# Changes to an antibody Fv at its interface with YtiA

The target was the uncharacterized protein YtiA from Escherichia coli.

Target sequence: MKEFLFLFHSTVGVIQTRKALQAAGMTFRVSDIPRDLRGGCGLCIWLTCPPGEEIQWVIPGLTESIYCQQDGVWRCIAHYGVSPR

Starting Fv, numbered sequentially along each chain: VH: QVQLVQSGAEVKKPGASVKVSCKASGYTFIDYPIEWVRQAPRQGLEWMGEIDPDNGKTRLNQKFKDRVTMTRDTSTSTVYMELSSLRSEDTAVYYCARYDVLTGEDYWGQGTLVTVSS VL: DIVMTQTPLSLSVTPGQPASISCRSSQSVVDEFGKTWLYWYLHKPGQPPQLLIYEASKRASGVPDRFSGSGSGTDFTLKISRVEAEDVGVYYCMQGLYAPFTFGGGTKVEIK

Folding the sequences together gives this model.
Amino acid sequence: MKEFLFLFHSTVGVIQTRKALQAAGMTFRVSDIPRDLRGGCGLCIWLTCPPGEEIQWVIPGLTESIYCQQDGVWRCIAHYGVSPR
Amino acid sequence: QVQLVQSGAEVKKPGASVKVSCKASGYTFIDYPIEWVRQAPRQGLEWMGEIDPDNGKTRLNQKFKDRVTMTRDTSTSTVYMELSSLRSEDTAVYYCARYDVLTGEDYWGQGTLVTVSS
Amino acid sequence: DIVMTQTPLSLSVTPGQPASISCRSSQSVVDEFGKTWLYWYLHKPGQPPQLLIYEASKRASGVPDRFSGSGSGTDFTLKISRVEAEDVGVYYCMQGLYAPFTFGGGTKVEIK
């Protein structure tokens, strides 16, 4: 089990991902974005799951990126830079 | 039932501003962005921008970004689009719309005719 | 901006006959996940636009199965297998991948 930080293009991504995680009974929490990541403005989701399972919670168009923290350093697992409709 | 109800038609002179309202009901207002689309007479559809109603953040078509302001009031579940420095080519029907990226459902307001005439 | 080019500009169709509308985008509208951000709308006079197709080929809720969408990358087609009187209006394609999101110029469908 590892903890993954999800960032989103907008609040819609946070809300829709939270709904999906809640419906599936996953272990997660919502918080402010850590200040040392992307300026710390907005909300993010911390998901706890086995490594490799986190990618299934990406919503095309809504999820911006996934991070984990390793030895106090942020490591980007995935980045989705295009923000569609 | 999801419903978007817009304010009534407006007649304006060039150089004036217009503010169109769009009241949402039948769903959780902050869960979905609201976008604005217009259609000038005998022209196609044109996307103007969108607003995230939770935080008020906007994404605007650069064609309009100096003249368009989008705001919302979460207490009334209403978004607003204001277009300033009106020109005759801004004569159009203005629509608000809500799109669900997960389901592909969208809902449109009834449209607001804005006429700009000298 | 992505330019969306529709052909033809208008169609006159005998009731019960098929119709086909083409849309070409100036760049691919497929994202890194393979999702195609291509929509088809019908705009009837006096009504707001109605979504027919999303993701190039998926029918929106309540849309009859005589409407189908196909295509990939930059070339897309909307087909109506049997045109009915209520299908009259202007059809628009739209891309939703890169802002500003853009519509085609429209195809007017009329009954002969």

Every structure and outcome here was a computed prediction, with nothing measured at the bench.

## The Thr11 and Tyr80 sides of the target

Round 1 combined VH p.Asp52Asn with VH p.Asp106Glu, and with these in place, predicted binding fell. VH Asp52, in CDR-H2, had hydrogen-bonded to the backbone and side chain of target Thr11, while VH Asp106, in CDR-H3, only grazed target Arg85. The variant could not be placed reliably on the target. Weaker bonding to target Thr11 was a plausible cause, but the two changes could not be separated.

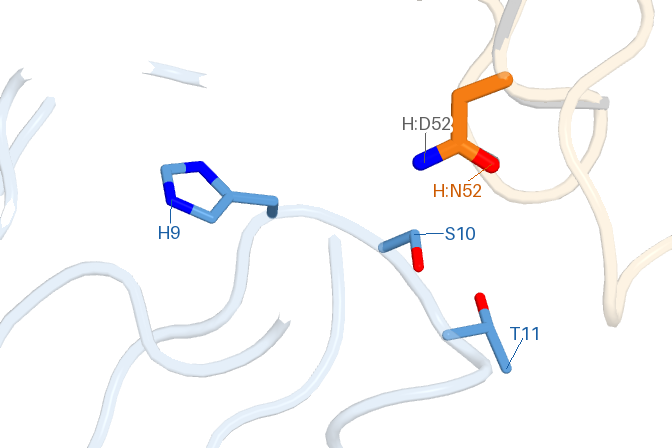
VH p.Asp52Asn, with the old binder overlaid on the new pose, showing the old side chain in gray, the new in orange and target His9, Ser10 and Thr11 in blue. These views use one predicted model apiece and draw its polar contacts as dashes; a bond that most other predictions lack is treated as absent in the text.

In round 2, the VL p.Phe33Glu variant ranked far below the parent sequence, the best design so far, for predicted binding. The CDR-L1 phenylalanine had rested against target Val58, Pro60 and Tyr80, and without it no trustworthy pose emerged. That largely nonpolar patch probably offered a carboxylate nothing in return for shedding its water.

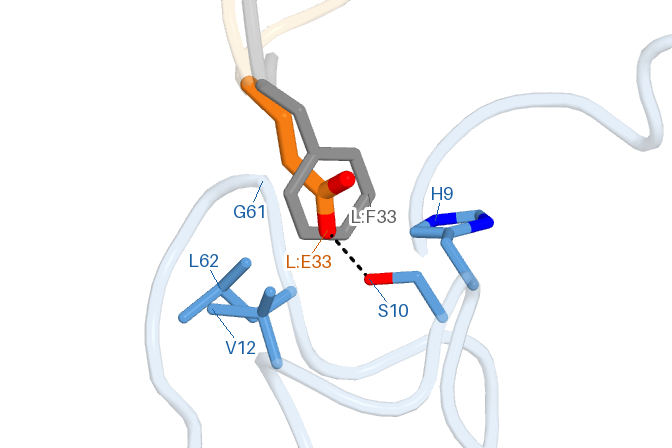
VL p.Phe33Glu, with the old binder overlaid on the new pose, alongside target Val12, Gly61 and Leu62.

## CDR-H1 and CDR-H3

Round 3 paired VH p.Ile30Thr with VH p.Val101Lys, which together seemed to enhance predicted affinity slightly. VH residue 30 stayed peripheral, trading a glancing contact with target Ile15 for one with Thr11. VH Val101 had leaned on target Leu62; the longer lysine kept that contact, lay against target Arg85 and hydrogen-bonded to the backbone of target Gly61 and Pro84. VH Arg59 meanwhile lost its bond to target Pro84. Backbone carbonyls are natural partners for a lysine amine, but neither change could be credited alone. Both entered the parent sequence.

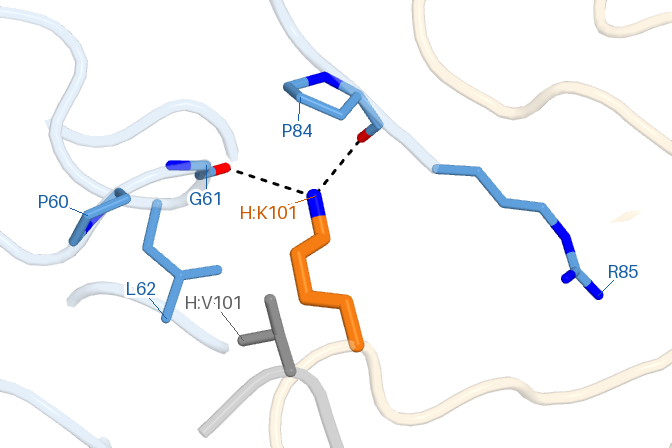
VH p.Val101Lys with target Gly61, Leu62, Pro84 and Arg85.

With VH p.Asp31Phe in place in round 4, modelled binding stayed about level, and the change was not kept. The ring lay against target Ile15, as the aspartate had. Elsewhere, hydrogen bonds from VH Asp52 to target Thr11 and from VH Arg59 to the side chain of target Ser83 disappeared, perhaps cancelling any benefit of a greasier contact.

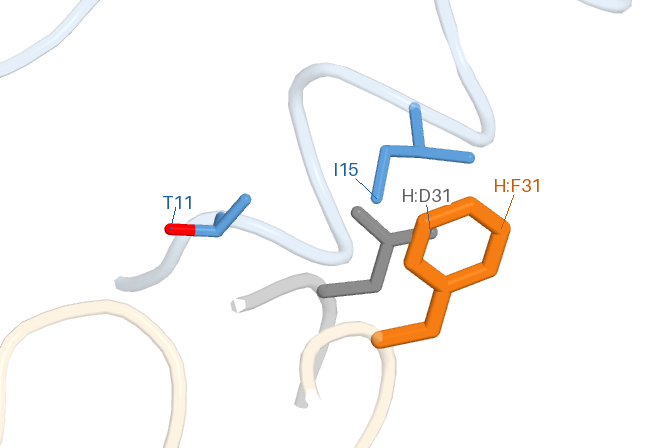
VH p.Asp31Phe with target Thr11 and Ile15.

## CDR-L1 against target Tyr80

Set against the parent sequence, the VL p.Glu32Ser variant of round 5 ranked lower for predicted binding. Glutamate had lain along target Tyr80, which the short serine scarcely reached. VH Lys101 gained contact with target Gly61, but VH Asp52 and VH Asp54 lost their hold on target Thr11, so the cost may have been spread across the interface.

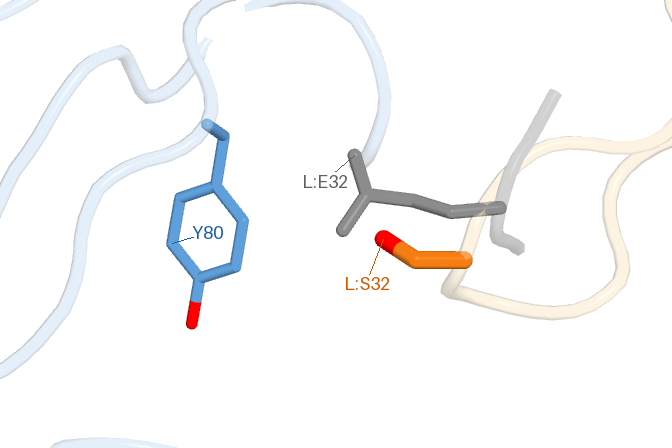
VL p.Glu32Ser with target Tyr80.

In round 6, VL p.Phe33Trp appeared to diminish computed affinity. Tryptophan kept the contacts with target Val58, Pro60 and Tyr80 and also reached Ile55. Across the interface, VH Asp31 exchanged its contact with target Ile15 for a backbone bond to Val12, and VH Asp52 let go of target Thr11. The larger ring may have nudged the whole Fv, gaining local contact at the expense of the overall fit.

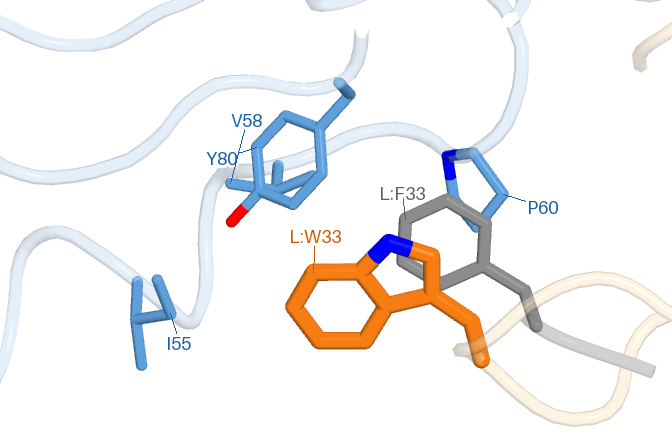
VL p.Phe33Trp with target Ile55, Val58, Pro60 and Tyr80.

## Along the target helix from Thr11 to Gln16

Once VH p.Asp54Gln was introduced in round 7, predicted binding rose. In the parent sequence, this CDR-H2 aspartate simply rested against target Thr11. Glutamine kept that contact, hydrogen-bonded to the threonine and extended to target Leu43 on a strand. Its extra length and neutral amide probably suited a spot where a hydroxyl sat near a hydrophobic side chain. The change was carried forward.

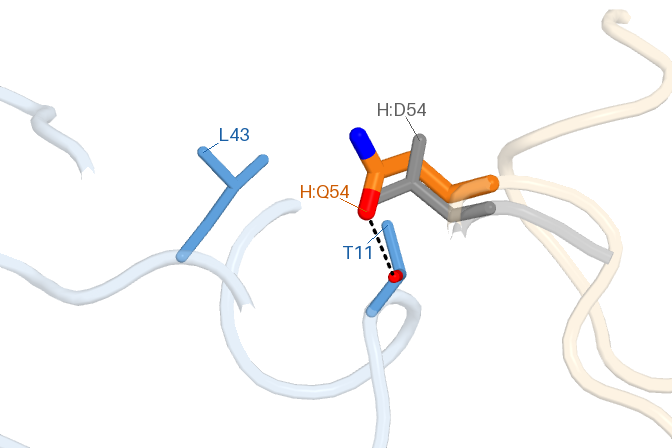
VH p.Asp54Gln with target Thr11 and Leu43.

Round 8 joined VH p.Leu102His to VL p.Tyr39Trp, and the variant ranked far below the new parent sequence for modelled binding. Histidine retained the leucine's contacts with target Gln16 and Leu62. Tryptophan still touched target Arg85 but lost the tyrosine's hydrogen bond to its backbone. Despite some gains elsewhere, VH Pro33 came away from target Val12 and VH Asp52 lost its bonds to target Thr11. Either the polar histidine or the bulky tryptophan could have been responsible.

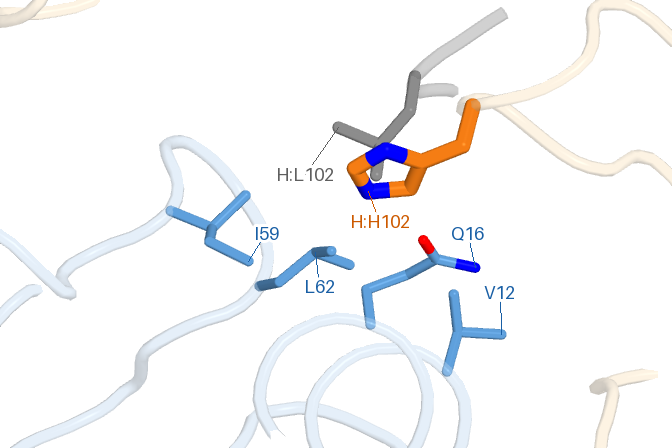
VH p.Leu102His with target Val12, Gln16, Ile59 and Leu62.

VH p.Asp52His, in round 9, seemed to reduce predicted affinity sharply. The aspartate had bonded to target Thr11, whereas the histidine variant gave no dependable pose. A small carboxylate is well suited to accepting hydrogen bonds from a backbone amide and a hydroxyl near the start of a helix, and an imidazole probably could not reproduce that arrangement.

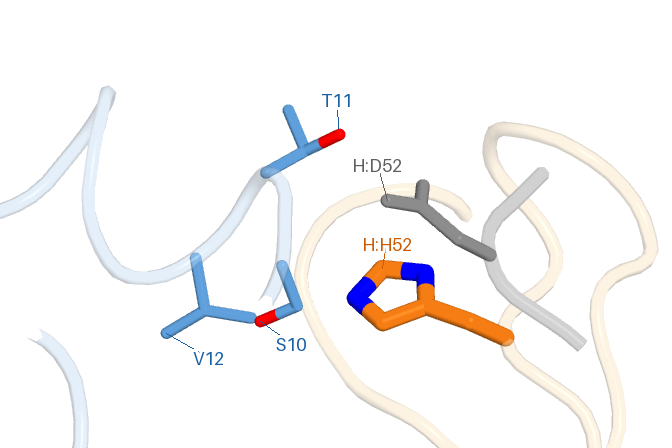
VH p.Asp52His with target Ser10, Thr11 and Val12.

Round 10 returned to VH p.Asp31Phe, now alongside VH Gln54, and computed binding fell. Contact with target Ile15 survived, but the backbone hydrogen bond that VH Asp31 made to target Val12 in this parent sequence was lost, as was the contact between VH Pro33 and that valine. Neither loss had occurred in round 4, which may explain why the same change cost more here.

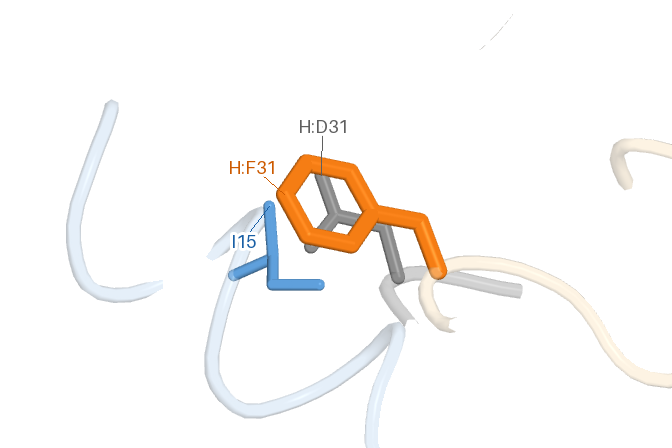
VH p.Asp31Phe with target Ile15.

## Around target Pro84 and Arg85 and the Pro60 to Leu62 loop

In round 11, the variant carrying VH p.Asp52Thr and VL p.Phe101Trp ranked far lower than the parent sequence for predicted binding. VL Phe101, in CDR-L3, had sat against target Pro84 and Arg85, and VH Asp52 had held target Thr11. The new pose was too uncertain to interpret. The result matched the other replacements of VH Asp52, although crowding by tryptophan could also have contributed.

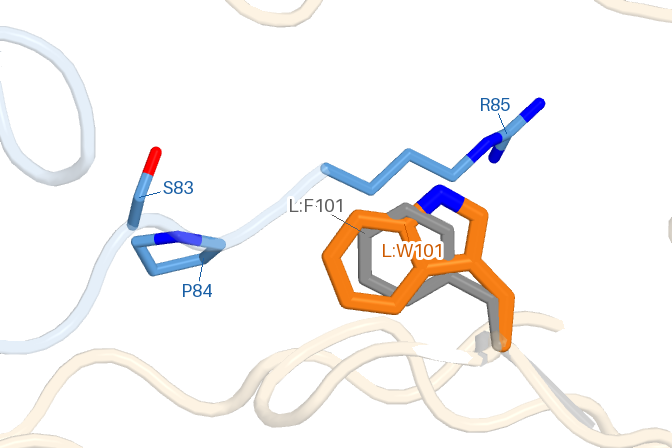
VL p.Phe101Trp, with the old binder overlaid on the new pose, alongside target Ser83, Pro84 and Arg85.

The reversion VH p.Lys101Val, in round 12, appeared to leave modelled affinity essentially intact. Valine kept the contact with target Leu62 but gave up target Arg85 and the bonds to the backbone of Gly61 and Pro84. A salt bridge from VH Asp106 to target Arg85 also went, while VH Arg59 regained target Pro84 and VL Trp37 met target Arg85. The lysine's bonds therefore seemed to bring little net benefit, though it stayed in the parent sequence.

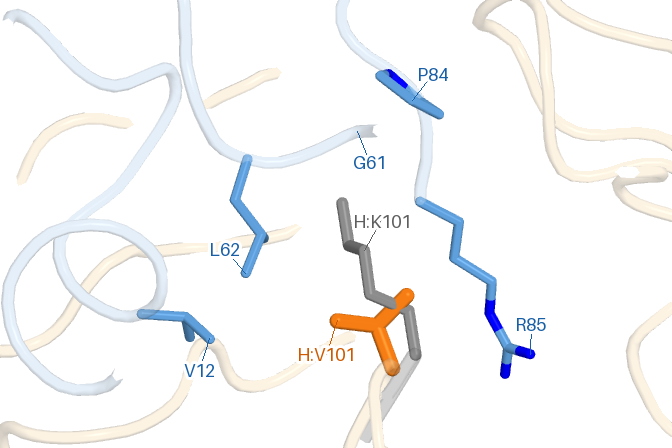
VH p.Lys101Val with target Gly61, Leu62, Pro84 and Arg85.

With VH p.Lys101Pro in round 13, predicted binding rose slightly. Proline only brushed target Leu62 and Arg85 and made none of the lysine's hydrogen bonds. VH Arg59 recovered its bond to the backbone of target Pro84, while VL Tyr39 lost its bond to that of target Arg85. These contacts did not explain the gain; proline may have stiffened CDR-H3 in a useful shape. This variant became the parent sequence.

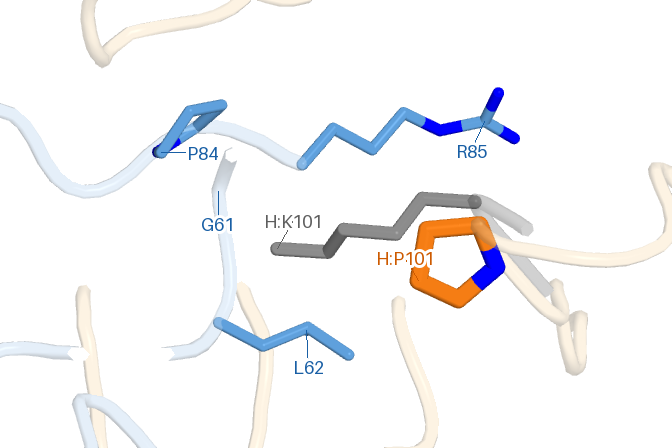
VH p.Lys101Pro with target Gly61, Leu62, Pro84 and Arg85.

Compared with that parent sequence, the VL p.Trp37Phe variant of round 14 probably ranked lower for predicted binding. The CDR-L1 tryptophan had spanned target Gly61 and Pro84, whereas phenylalanine reached only the proline. New hydrogen bonds from VH Asp31 to target Val12 and VH Asp100 to target Gln16 may not have made up for losing that bridge between two target loops.

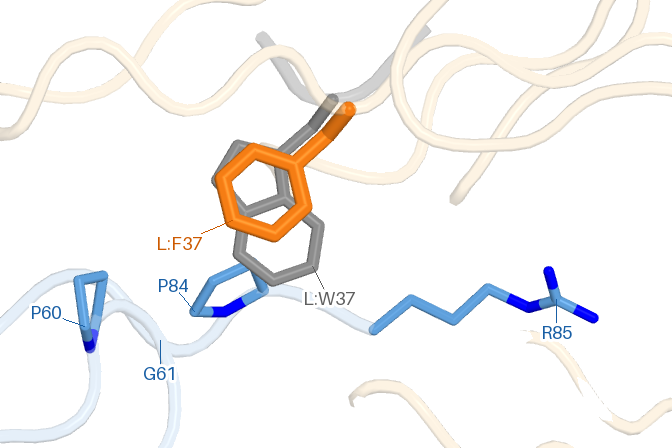
VL p.Trp37Phe with target Pro60, Gly61, Pro84 and Arg85.

In round 15, VL p.Phe101Tyr seemed to leave computed affinity about unchanged. The ring stayed against target Pro84 and Arg85, and the tyrosine added hydrogen bonds to the target backbone from Ser83 to Arg85. However, VH Arg59 lost target Pro84, VH Leu102 lost target Leu62, and VH Lys57 approached the like-charged target Arg38. These shifts, or the cost of burying a hydroxyl, may have offset the new bonds. Phenylalanine was retained.

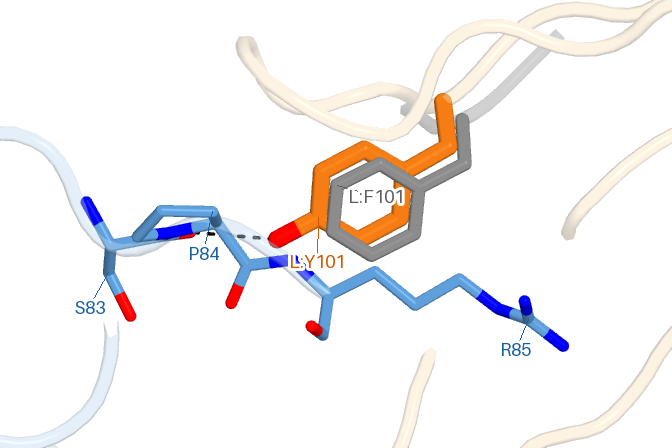
VL p.Phe101Tyr with target Ser83, Pro84 and Arg85.

With VL p.Lys35Ser in place in round 16, predicted binding dropped. Both side chains merely skimmed target Pro60, so the local contacts offered no explanation. VH Pro101 moved against target Arg85, but VL Tyr39 came away from it and VH Leu102 left target Leu62, suggesting an indirect effect on how the loops sat.

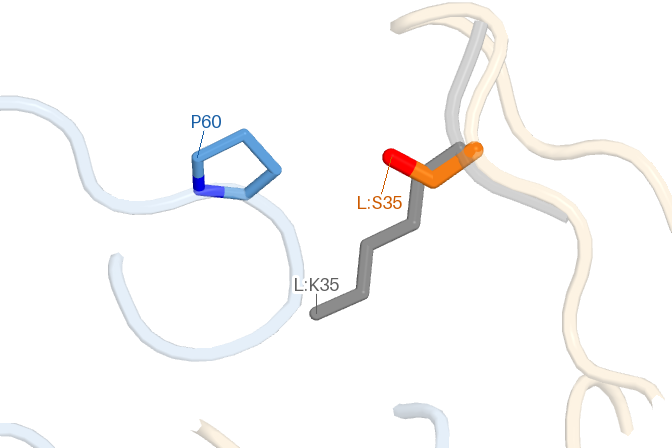
VL p.Lys35Ser with target Pro60.

Round 17 combined VH p.Leu102Val with VL p.Tyr39Lys, and the variant ranked far below the parent sequence for modelled binding. The leucine had covered target Gln16 and Leu62, and the tyrosine had flanked target Arg85. No credible pose was found. Valine may have been too short, or lysine may have repelled the arginine, but the pairing left this unresolved.

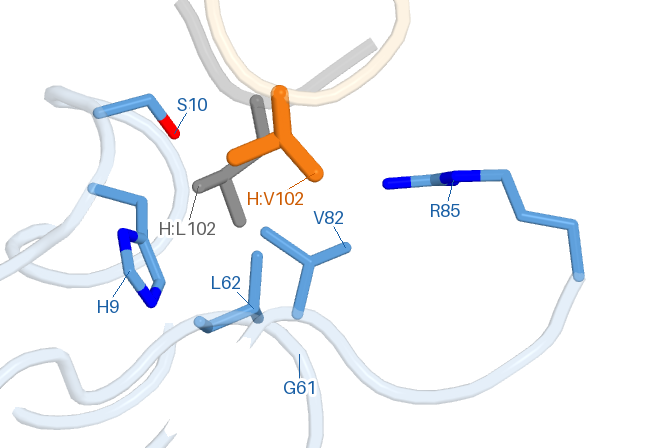
VH p.Leu102Val, with the old binder overlaid on the new pose, alongside target Gly61, Leu62, Val82 and Arg85.

## The whole interface

The best design came from round 13 and differed from the start by VH p.Ile30Thr, VH p.Asp54Gln and VH p.Val101Pro. It ranked far above the starting Fv for predicted binding, with moderate confidence in its modelled interface.

Final sequence: VH: QVQLVQSGAEVKKPGASVKVSCKASGYTFTDYPIEWVRQAPRQGLEWMGEIDPQNGKTRLNQKFKDRVTMTRDTSTSTVYMELSSLRSEDTAVYYCARYDPLTGEDYWGQGTLVTVSS VL: DIVMTQTPLSLSVTPGQPASISCRSSQSVVDEFGKTWLYWYLHKPGQPPQLLIYEASKRASGVPDRFSGSGSGTDFTLKISRVEAEDVGVYYCMQGLYAPFTFGGGTKVEIK

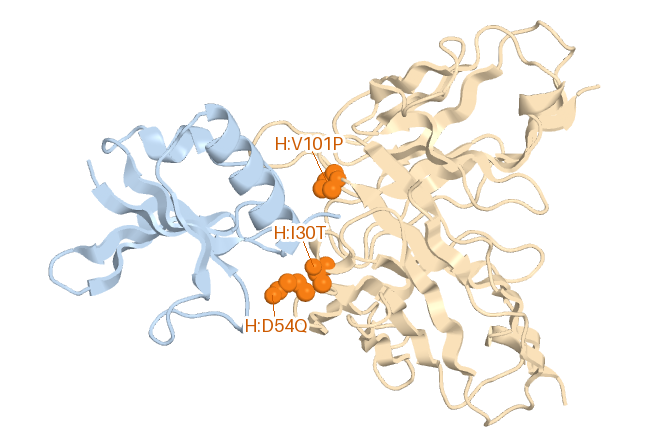
The final complex, with the target in pale blue, the binder in pale orange and the side chains that differ from the start as orange spheres.

At target Thr11, the predictions favored a small hydrogen-bond acceptor, VH Asp52, beside a longer neutral residue, VH Gln54, that reached target Leu43. The glutamine's packing persisted in the final model, although its hydrogen bond did not. On the target's nonpolar patch of Val58, Pro60 and Tyr80, they preferred VL Phe33 to either a charge or a larger ring, while VL Trp37 probably needed its full size to span target Gly61 and Pro84.

The favored design surrounded target Arg85 with a salt bridge from VH Glu35, hydrogen bonds from VL Tyr41 and the backbone of VL Gly96, and the rings of VH Tyr99, VL Tyr39 and VL Phe101. Only the last two were varied, and tyrosine was tolerated at VL position 101. Proline was slightly preferred at VH position 101, next to VH Leu102 lying across target Gln16 and Leu62.

The predictions argued against replacing VH Asp52, shortening VL Glu32 or VL Lys35 to serine, or altering VH Leu102 and VL Tyr39 together, and they gave no reason to put phenylalanine at VH position 31. They generally favored keeping the target's helix, nonpolar patch and Arg85 engaged together over adding contacts at any one site.